Shaping a nanobody against a duckweed cystatin

A tyrosine sits among the strands of our target, with a tryptophan on a nearby loop and charged side chains around them. The target is a cystatin domain-containing protein from Spirodela intermedia, and the binder is a nanobody. Nothing here is measured in an experiment: structures and binding effects alike are computational predictions.

Here is the target: MRTQLPSILLLLAVLSAVAFQSHATKGYPTPGWNRIKKVEDYHVQSIARFAVAEHNRQTGDKLEYVRIYRGYVDGQYYRLFIQATDQVKARKYEAVVFEKLWDKVRELVYFRSSS

And here is the starting nanobody: QVQLQESGGGLVQPGGSLRLSCAASGTTSSLYIAGWYRQAPGKERELVASIIHHGRTEYAESVEGRFTISRDNVKNTLYLQMNSLKPEDTAMYYCRDILNDSWGQGTQVTVSS

Co-folded model of the target and the binder:
Amino acid sequence: MRTQLPSILLLLAVLSAVAFQSHATKGYPTPGWNRIKKVEDYHVQSIARFAVAEHNRQTGDKLEYVRIYRGYVDGQYYRLFIQATDQVKARKYEAVVFEKLWDKVRELVYFRSSS
Amino acid sequence: QVQLQESGGGLVQPGGSLRLSCAASGTTSSLYIAGWYRQAPGKERELVASIIHHGRTEYAESVEGRFTISRDNVKNTLYLQMNSLKPEDTAMYYCRDILNDSWGQGTQVTVSS
Repeated sequence: MRTQLPSILLLLAVLSAVAFQSHATKGYPTPGWNRIKKVEDYHVQSIARFAVAEHNRQTGDKLEYVRIYRGYVDGQYYRLFIQATDQVKARKYEAVVFEKLWDKVRELVYFRSSS
Repeated sequence: QVQLQESGGGLVQPGGSLRLSCAASGTTSSLYIAGWYRQAPGKERELVASIIHHGRTEYAESVEGRFTISRDNVKNTLYLQMNSLKPEDTAMYYCRDILNDSWGQGTQVTVSS
């Protein structure tokens, strides 16, 4: 059955993101940084790419996203440990991103080297 | 290590107001991402309000319009102004430094006639 394809795709994307953010519990979220089991998830990857892009915009850096090696979620906050390259060497960074899907808000809270 | 101390809880009648305070101490306390949580008997601990150092605030739907979170950077203190209190607001209220995952010991708020 083919209905309003753009609306269905948007709905599925929203449902996926909402389901992911509520993945920690079936009822109420457990407070605390909960490890993201599948960092390769499309939504989590998009948050990491946003963090790098926003960092570059704010600082003038030209980092290229490589990968997430560990991530955590706590309510509306994502804490991602990522690798990004300055085209010479890949380095490790910690990024914290606030996201409110209903309002389509993303904000880079901080981005720093992780040694 | 960040240490958090809540104060300002108590017994209040429905419709009343309370102001909770959370003093942060320790090395370089950040309260960079901080919030208030509450836990009523028999329920899970839930986020009530959070604040990011940039000033963005977020509220649980059940308290929006009645509660206000704020921060005093000089005193390194987090506040929760609670107005129009209802019996369902009865809970132990906890301050949390979300980024450092540090909790206070809690302050009881009881709304009863």

We number each chain sequentially, without an antibody scheme. That tyrosine is the target's Y77, and the tryptophan is W33. Every replacement is in the nanobody, and each mutant is made from and compared with the parent sequence, meaning the best design so far.

We begin in CDR1 with I to N at position 33, where the isoleucine rests against the target's Y77 and V109. This is predicted to be strongly deleterious, and the mutant has no reliable bound structure. A polar amide probably makes a poor partner for this hydrophobic patch.

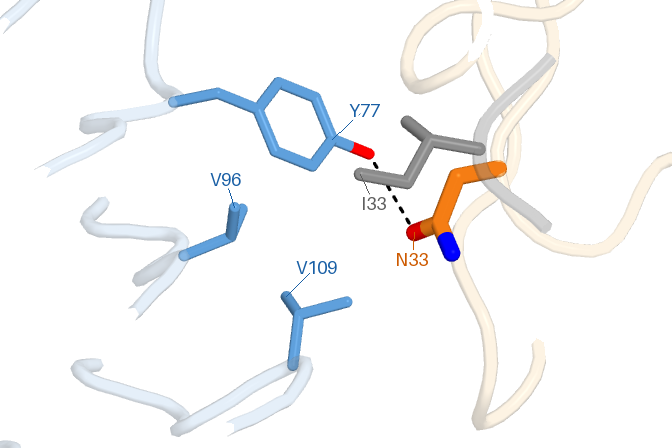
I to N at position 33 beside target Y77, V96 and V109, with the old side chain gray, the new one orange and the target blue. Each close-up shows one of several predicted models, with close polar atoms joined by dashes; the text follows the consensus of the predictions, so the two can differ.

Now take E to D at position 58 in CDR2. The glutamate lies against the target's F98 and K100, forming a salt bridge with the lysine. The replacement is expected to enhance affinity, and this mutant becomes the parent sequence. Aspartate keeps those contacts, while binder I33 gains target V96 and binder S50 settles against target Y77. The shorter side chain may allow a closer fit.

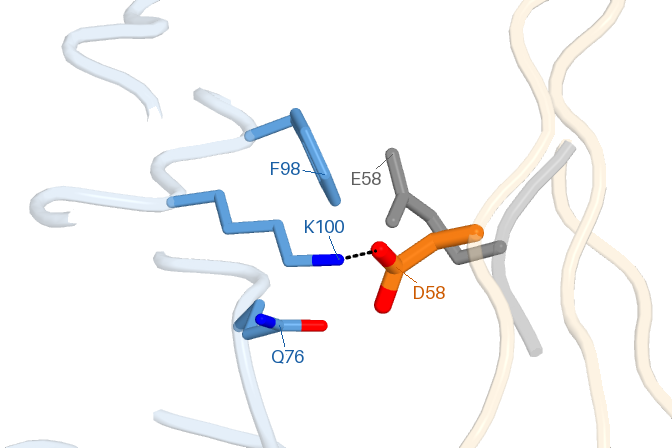
E to D at position 58, with target Q76, F98 and K100.

The next mutant combines H to R at position 54, Y to Q at 59 and R to Y at 96. In CDR2, H54 grazes target E107, L108 and V109, and Y59 grazes K100; in CDR3, R96 forms a salt bridge with target D74. The set is expected to reduce affinity sharply, and no dependable complex emerges. Losing the salt bridge is a plausible cause, though it is not tested alone.

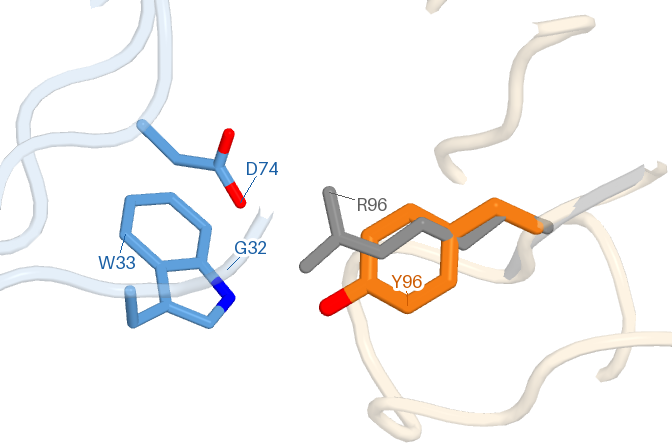
R to Y at position 96, laid onto the parent's pose, with target G32, W33 and D74.

Consider I to F at position 98 in CDR3. The isoleucine touches the target's W33 and hydrogen-bonds to it through the backbone. Phenylalanine is predicted to be deleterious. It keeps both interactions and reaches target D74 and Y77, and binder Y37 gains a hydrogen bond to D74. But Y37 loses target P31, and binder Y32 loses V109, so the larger ring may be nudging the nanobody out of place.

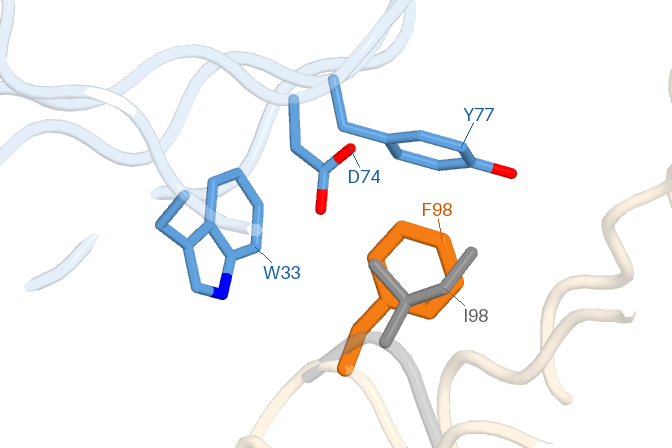
I to F at position 98, with target W33, D74 and Y77.

Next come I to V at position 52, R to H at 56 and I to L at 98. In CDR2, I52 contacts target Y77 and V109, while R56 lies against target F98 and forms a salt bridge with E107; I98 meets target W33. Together they are expected to reduce affinity. Valine keeps the same partners, histidine trades the salt bridge for a hydrogen bond, and leucine shifts its packing from W33 to Y77. Either of those shifts could contribute.

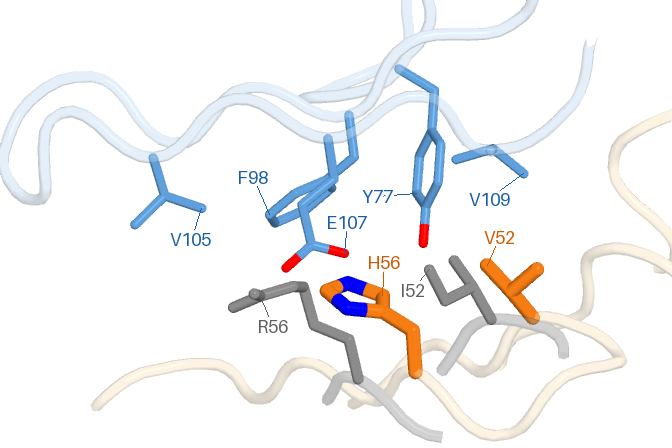
R to H at position 56 and I to V at 52, with target Y77, F98, E107 and V109.

What about R to H at position 56 alone, replacing the arginine that meets target F98 and E107? This is predicted to be deleterious. Histidine touches both, but again offers only a hydrogen bond to E107, and binder I33 loses target V96. Arginine's reach and positive charge probably suit this glutamate better.

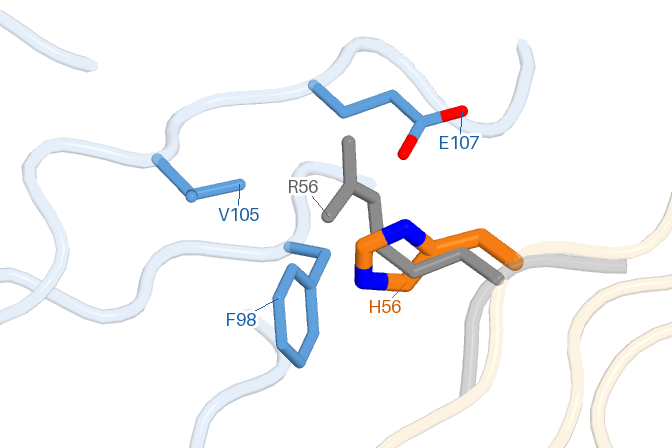
R to H at position 56, with target F98, V105 and E107.

We then combine I to L at position 51, R to K at 56 and I to R at 98. I51 brushes target Y77, R56 pairs with E107, and I98 sits against W33. A large loss of affinity is expected, with no trustworthy binding arrangement. Lysine preserves the charge at 56, so the new charge at 98 is a suspect, although this mutant cannot separate them.

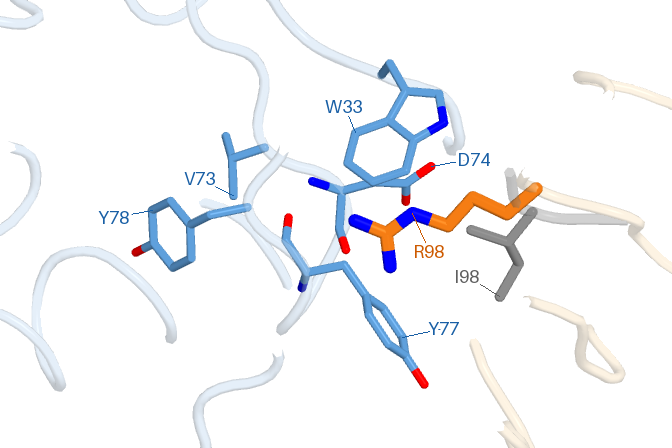
I to R at position 98, laid onto the parent's pose, with target W33, D74 and Y77.

Turn to S to G at position 50 in CDR2, where serine both touches and hydrogen-bonds to the target's Y77. The prediction is deleterious. Glycine makes no lasting target contact, and although binder I98 picks up Y77, binder Y32 loses V109. The small hydroxyl seems to help hold the tyrosine.

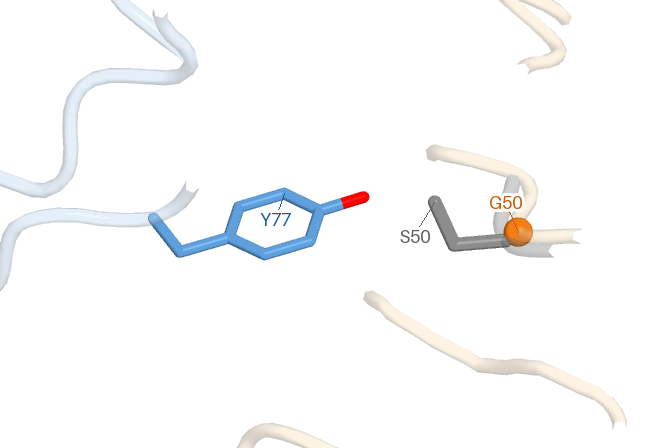
S to G at position 50, with target Y77.

Another mutant carries S to R at position 50, R to K at 56 and Y to R at 59. The original residues meet target Y77, E107 and, lightly, K100, respectively. It is predicted to be strongly deleterious, and its placement is uncertain. Arginine may be too large for the serine's space, though all three replacements could matter.

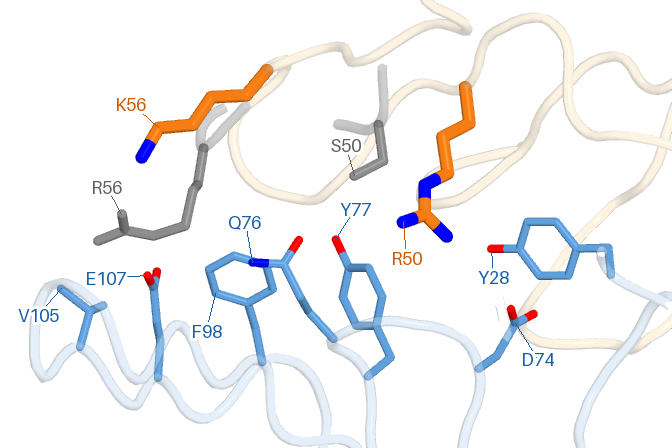
S to R at position 50 and R to K at 56, with target Y77, F98 and E107.

Back at position 58, we try D to S, replacing the aspartate that touches target F98 and forms a salt bridge with K100. This is predicted to be neutral, so the parent sequence stays. Serine gives up K100, keeps F98 and hydrogen-bonds to target Q76. Apparently a short polar residue serves here with or without a charge.

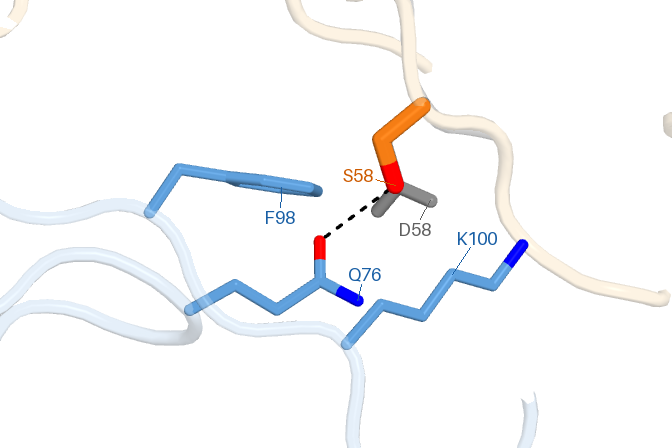
D to S at position 58, with target Q76, F98 and K100.

Now come Y to H at position 32, I to P at 33 and L to P at 99. In CDR1, Y32 contacts target V109 and Y110, and I33 contacts Y77, V96 and V109. In CDR3, L99 touches target Y110 and makes a backbone hydrogen bond to R79. Affinity is expected to fall steeply, and no convincing complex forms. Prolines restrict the backbone and lack its amide hydrogen, so they may distort both loops.

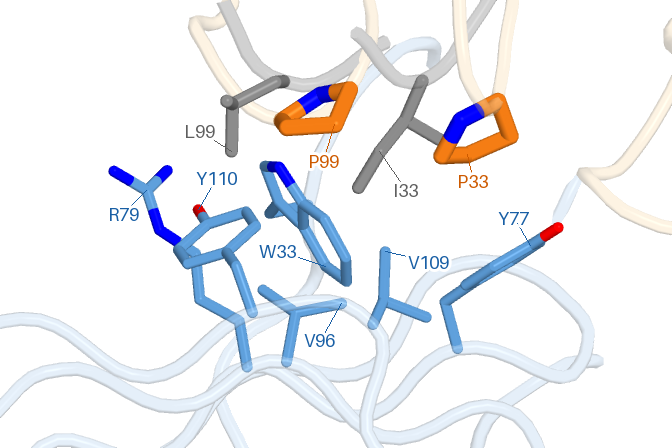
L to P at position 99 and I to P at 33, with target Y77, R79, V109 and Y110.

Try H to D at position 54, I to F at 98 and L to F at 99. H54 skims target E107, I98 meets W33, and L99 meets R79 and Y110. The combination is predicted to be strongly deleterious, leaving the binding mode unresolved. Phenylalanine at 98 is already unfavorable alone, and aspartate may repel E107; we cannot judge position 99 from this.

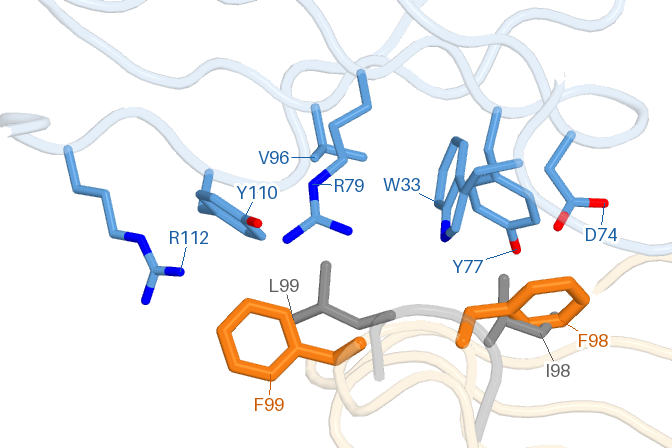
I to F at position 98 and L to F at 99, laid onto the parent's pose, with target W33, R79 and Y110.

The following mutant has S to I at position 50, Y to E at 59 and L to M at 99. S50 hydrogen-bonds to target Y77, Y59 lightly touches K100, and L99 contacts R79 and Y110. These are expected to reduce affinity greatly, and no reliable structure results. Losing the serine hydroxyl is one possible contributor.

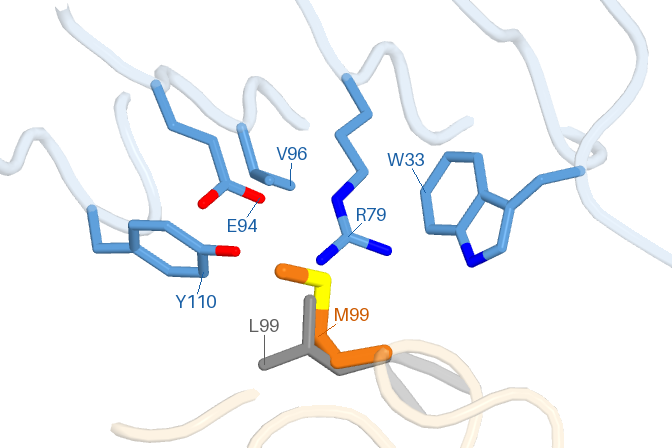
L to M at position 99, laid onto the parent's pose, with target R79, V96 and Y110.

We move to Y to I at position 32, S to M at 50 and I to T at 51. Y32 lies against target V109 and Y110, S50 bonds to Y77, and I51 just reaches Y77. The prediction is strongly deleterious, without a credible docked arrangement. An aromatic contact and the hydroxyl at 50 are removed together, and either could be responsible.

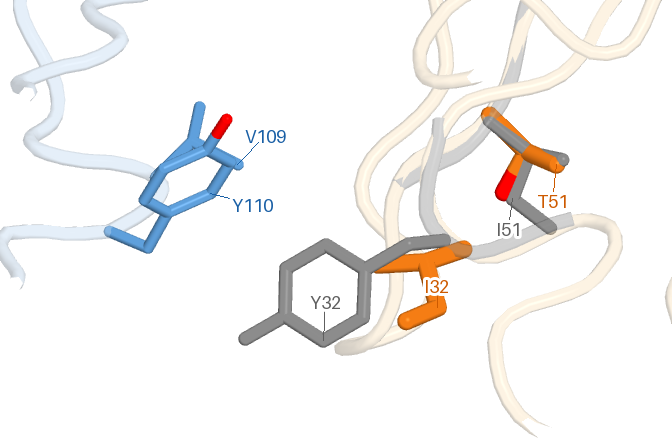
Y to I at position 32 and I to T at 51, laid onto the parent's pose, with target V109 and Y110.

Here is I to R at position 98 by itself, replacing the isoleucine beside target W33. It is expected to reduce affinity sharply, and the complex cannot be placed with confidence. Although the target's acidic D74 is nearby, a long, charged side chain probably fits poorly by the rings of W33 and Y77.

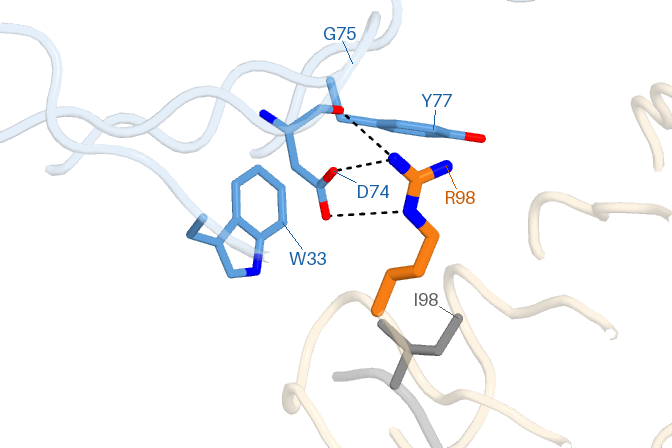
I to R at position 98, with target W33, D74 and Y77.

Next we take H to V at position 54, Y to W at 59 and I to V at 98. H54 and Y59 skim target E107 and K100, respectively, and I98 rests against W33. This is predicted to be strongly deleterious. V98 retains the W33 interactions, V54 grazes E107, and W59 has no persistent partner. Binder I33 loses target V96, and S50 loses its packing with Y77, but such modest changes hardly explain so large an effect.

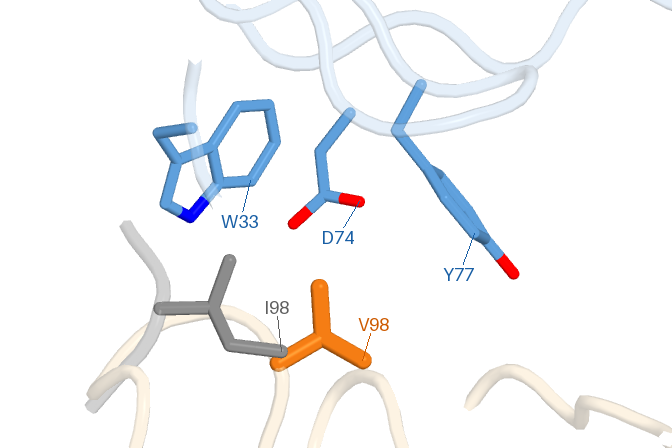
I to V at position 98, with target W33, D74 and Y77.

At the same sites, consider H to N at position 54, Y to V at 59 and I to P at 98, again replacing light contacts with target E107 and K100 and the close contact with W33. A large drop in affinity is expected, and the mutant has no dependable bound model. Proline may disrupt the backbone hydrogen bond to W33, though its effect is not isolated.

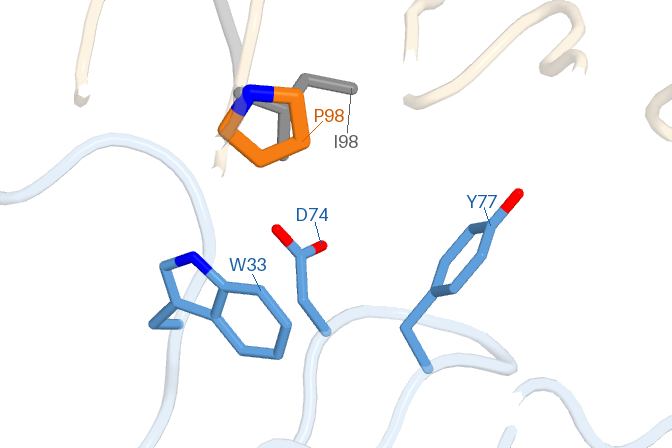
I to P at position 98, with target W33, D74 and Y77.

Now combine H to M at position 54, D to S at 58 and L to F at 99. H54 brushes target E107, D58 meets F98 and K100, and L99 meets R79 and Y110. This mutant is expected to enhance affinity and becomes the parent sequence. Methionine lies against E107, and serine keeps target F98 while hydrogen-bonding to Q76. Phenylalanine keeps the backbone bond and spreads across target R79, V96 and Y110. Binder I52 gains E107, while Y32 loses V109 and I33 loses V96. Since serine alone is neutral, fuller packing at 54 or 99 probably helps, but we cannot credit either individually.

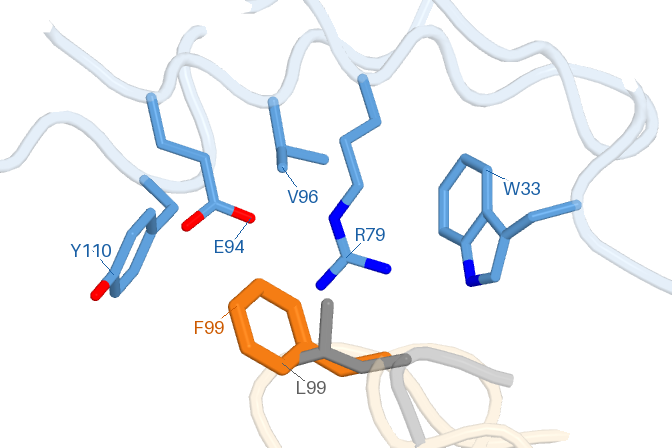
L to F at position 99, with target R79, V96 and Y110.

That mutant is the best overall, predicted to bind far better than the start, with a confidently modelled interface. It carries M54, S58 and F99: QVQLQESGGGLVQPGGSLRLSCAASGTTSSLYIAGWYRQAPGKERELVASIIHMGRTSYAESVEGRFTISRDNVKNTLYLQMNSLKPEDTAMYYCRDIFNDSWGQGTQVTVSS

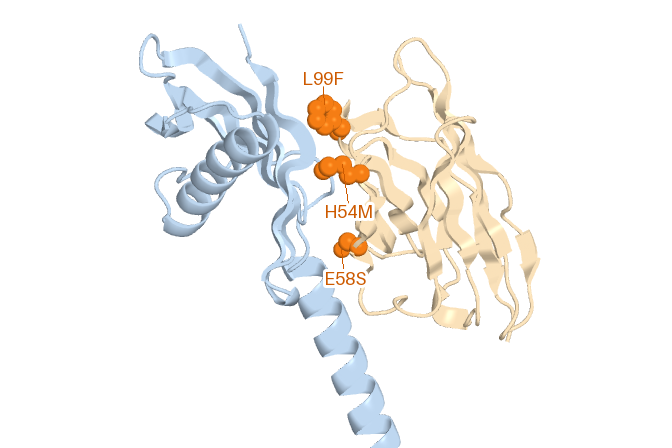
The whole final complex, with the target pale blue, the binder pale orange and side chains that differ from the start as orange spheres.

So what does this target want? The predictions favor hydrophobic cover for its Y77 and V109 from binder I33 and I52, with a small serine at 50 hydrogen-bonding to Y77. They favor arginine at 56, lying against target F98 and pairing with E107, and a short polar residue at 58. In CDR3, the best model keeps R96 paired with target D74, isoleucine at 98, and backbone hydrogen bonds from 98 and 99 to target W33 and R79. Binder Y32 meets target Y110, and framework residues Y37 and W103 meet P31. Phenylalanine at 99 and methionine at 54 are favored together, alongside serine at 58.

The predictions argue against asparagine at 33, glycine at 50, histidine at 56, and phenylalanine or arginine at 98. Bulky residues at 50 and prolines in the contacting loops also look unfavorable, though that evidence comes only from combined replacements.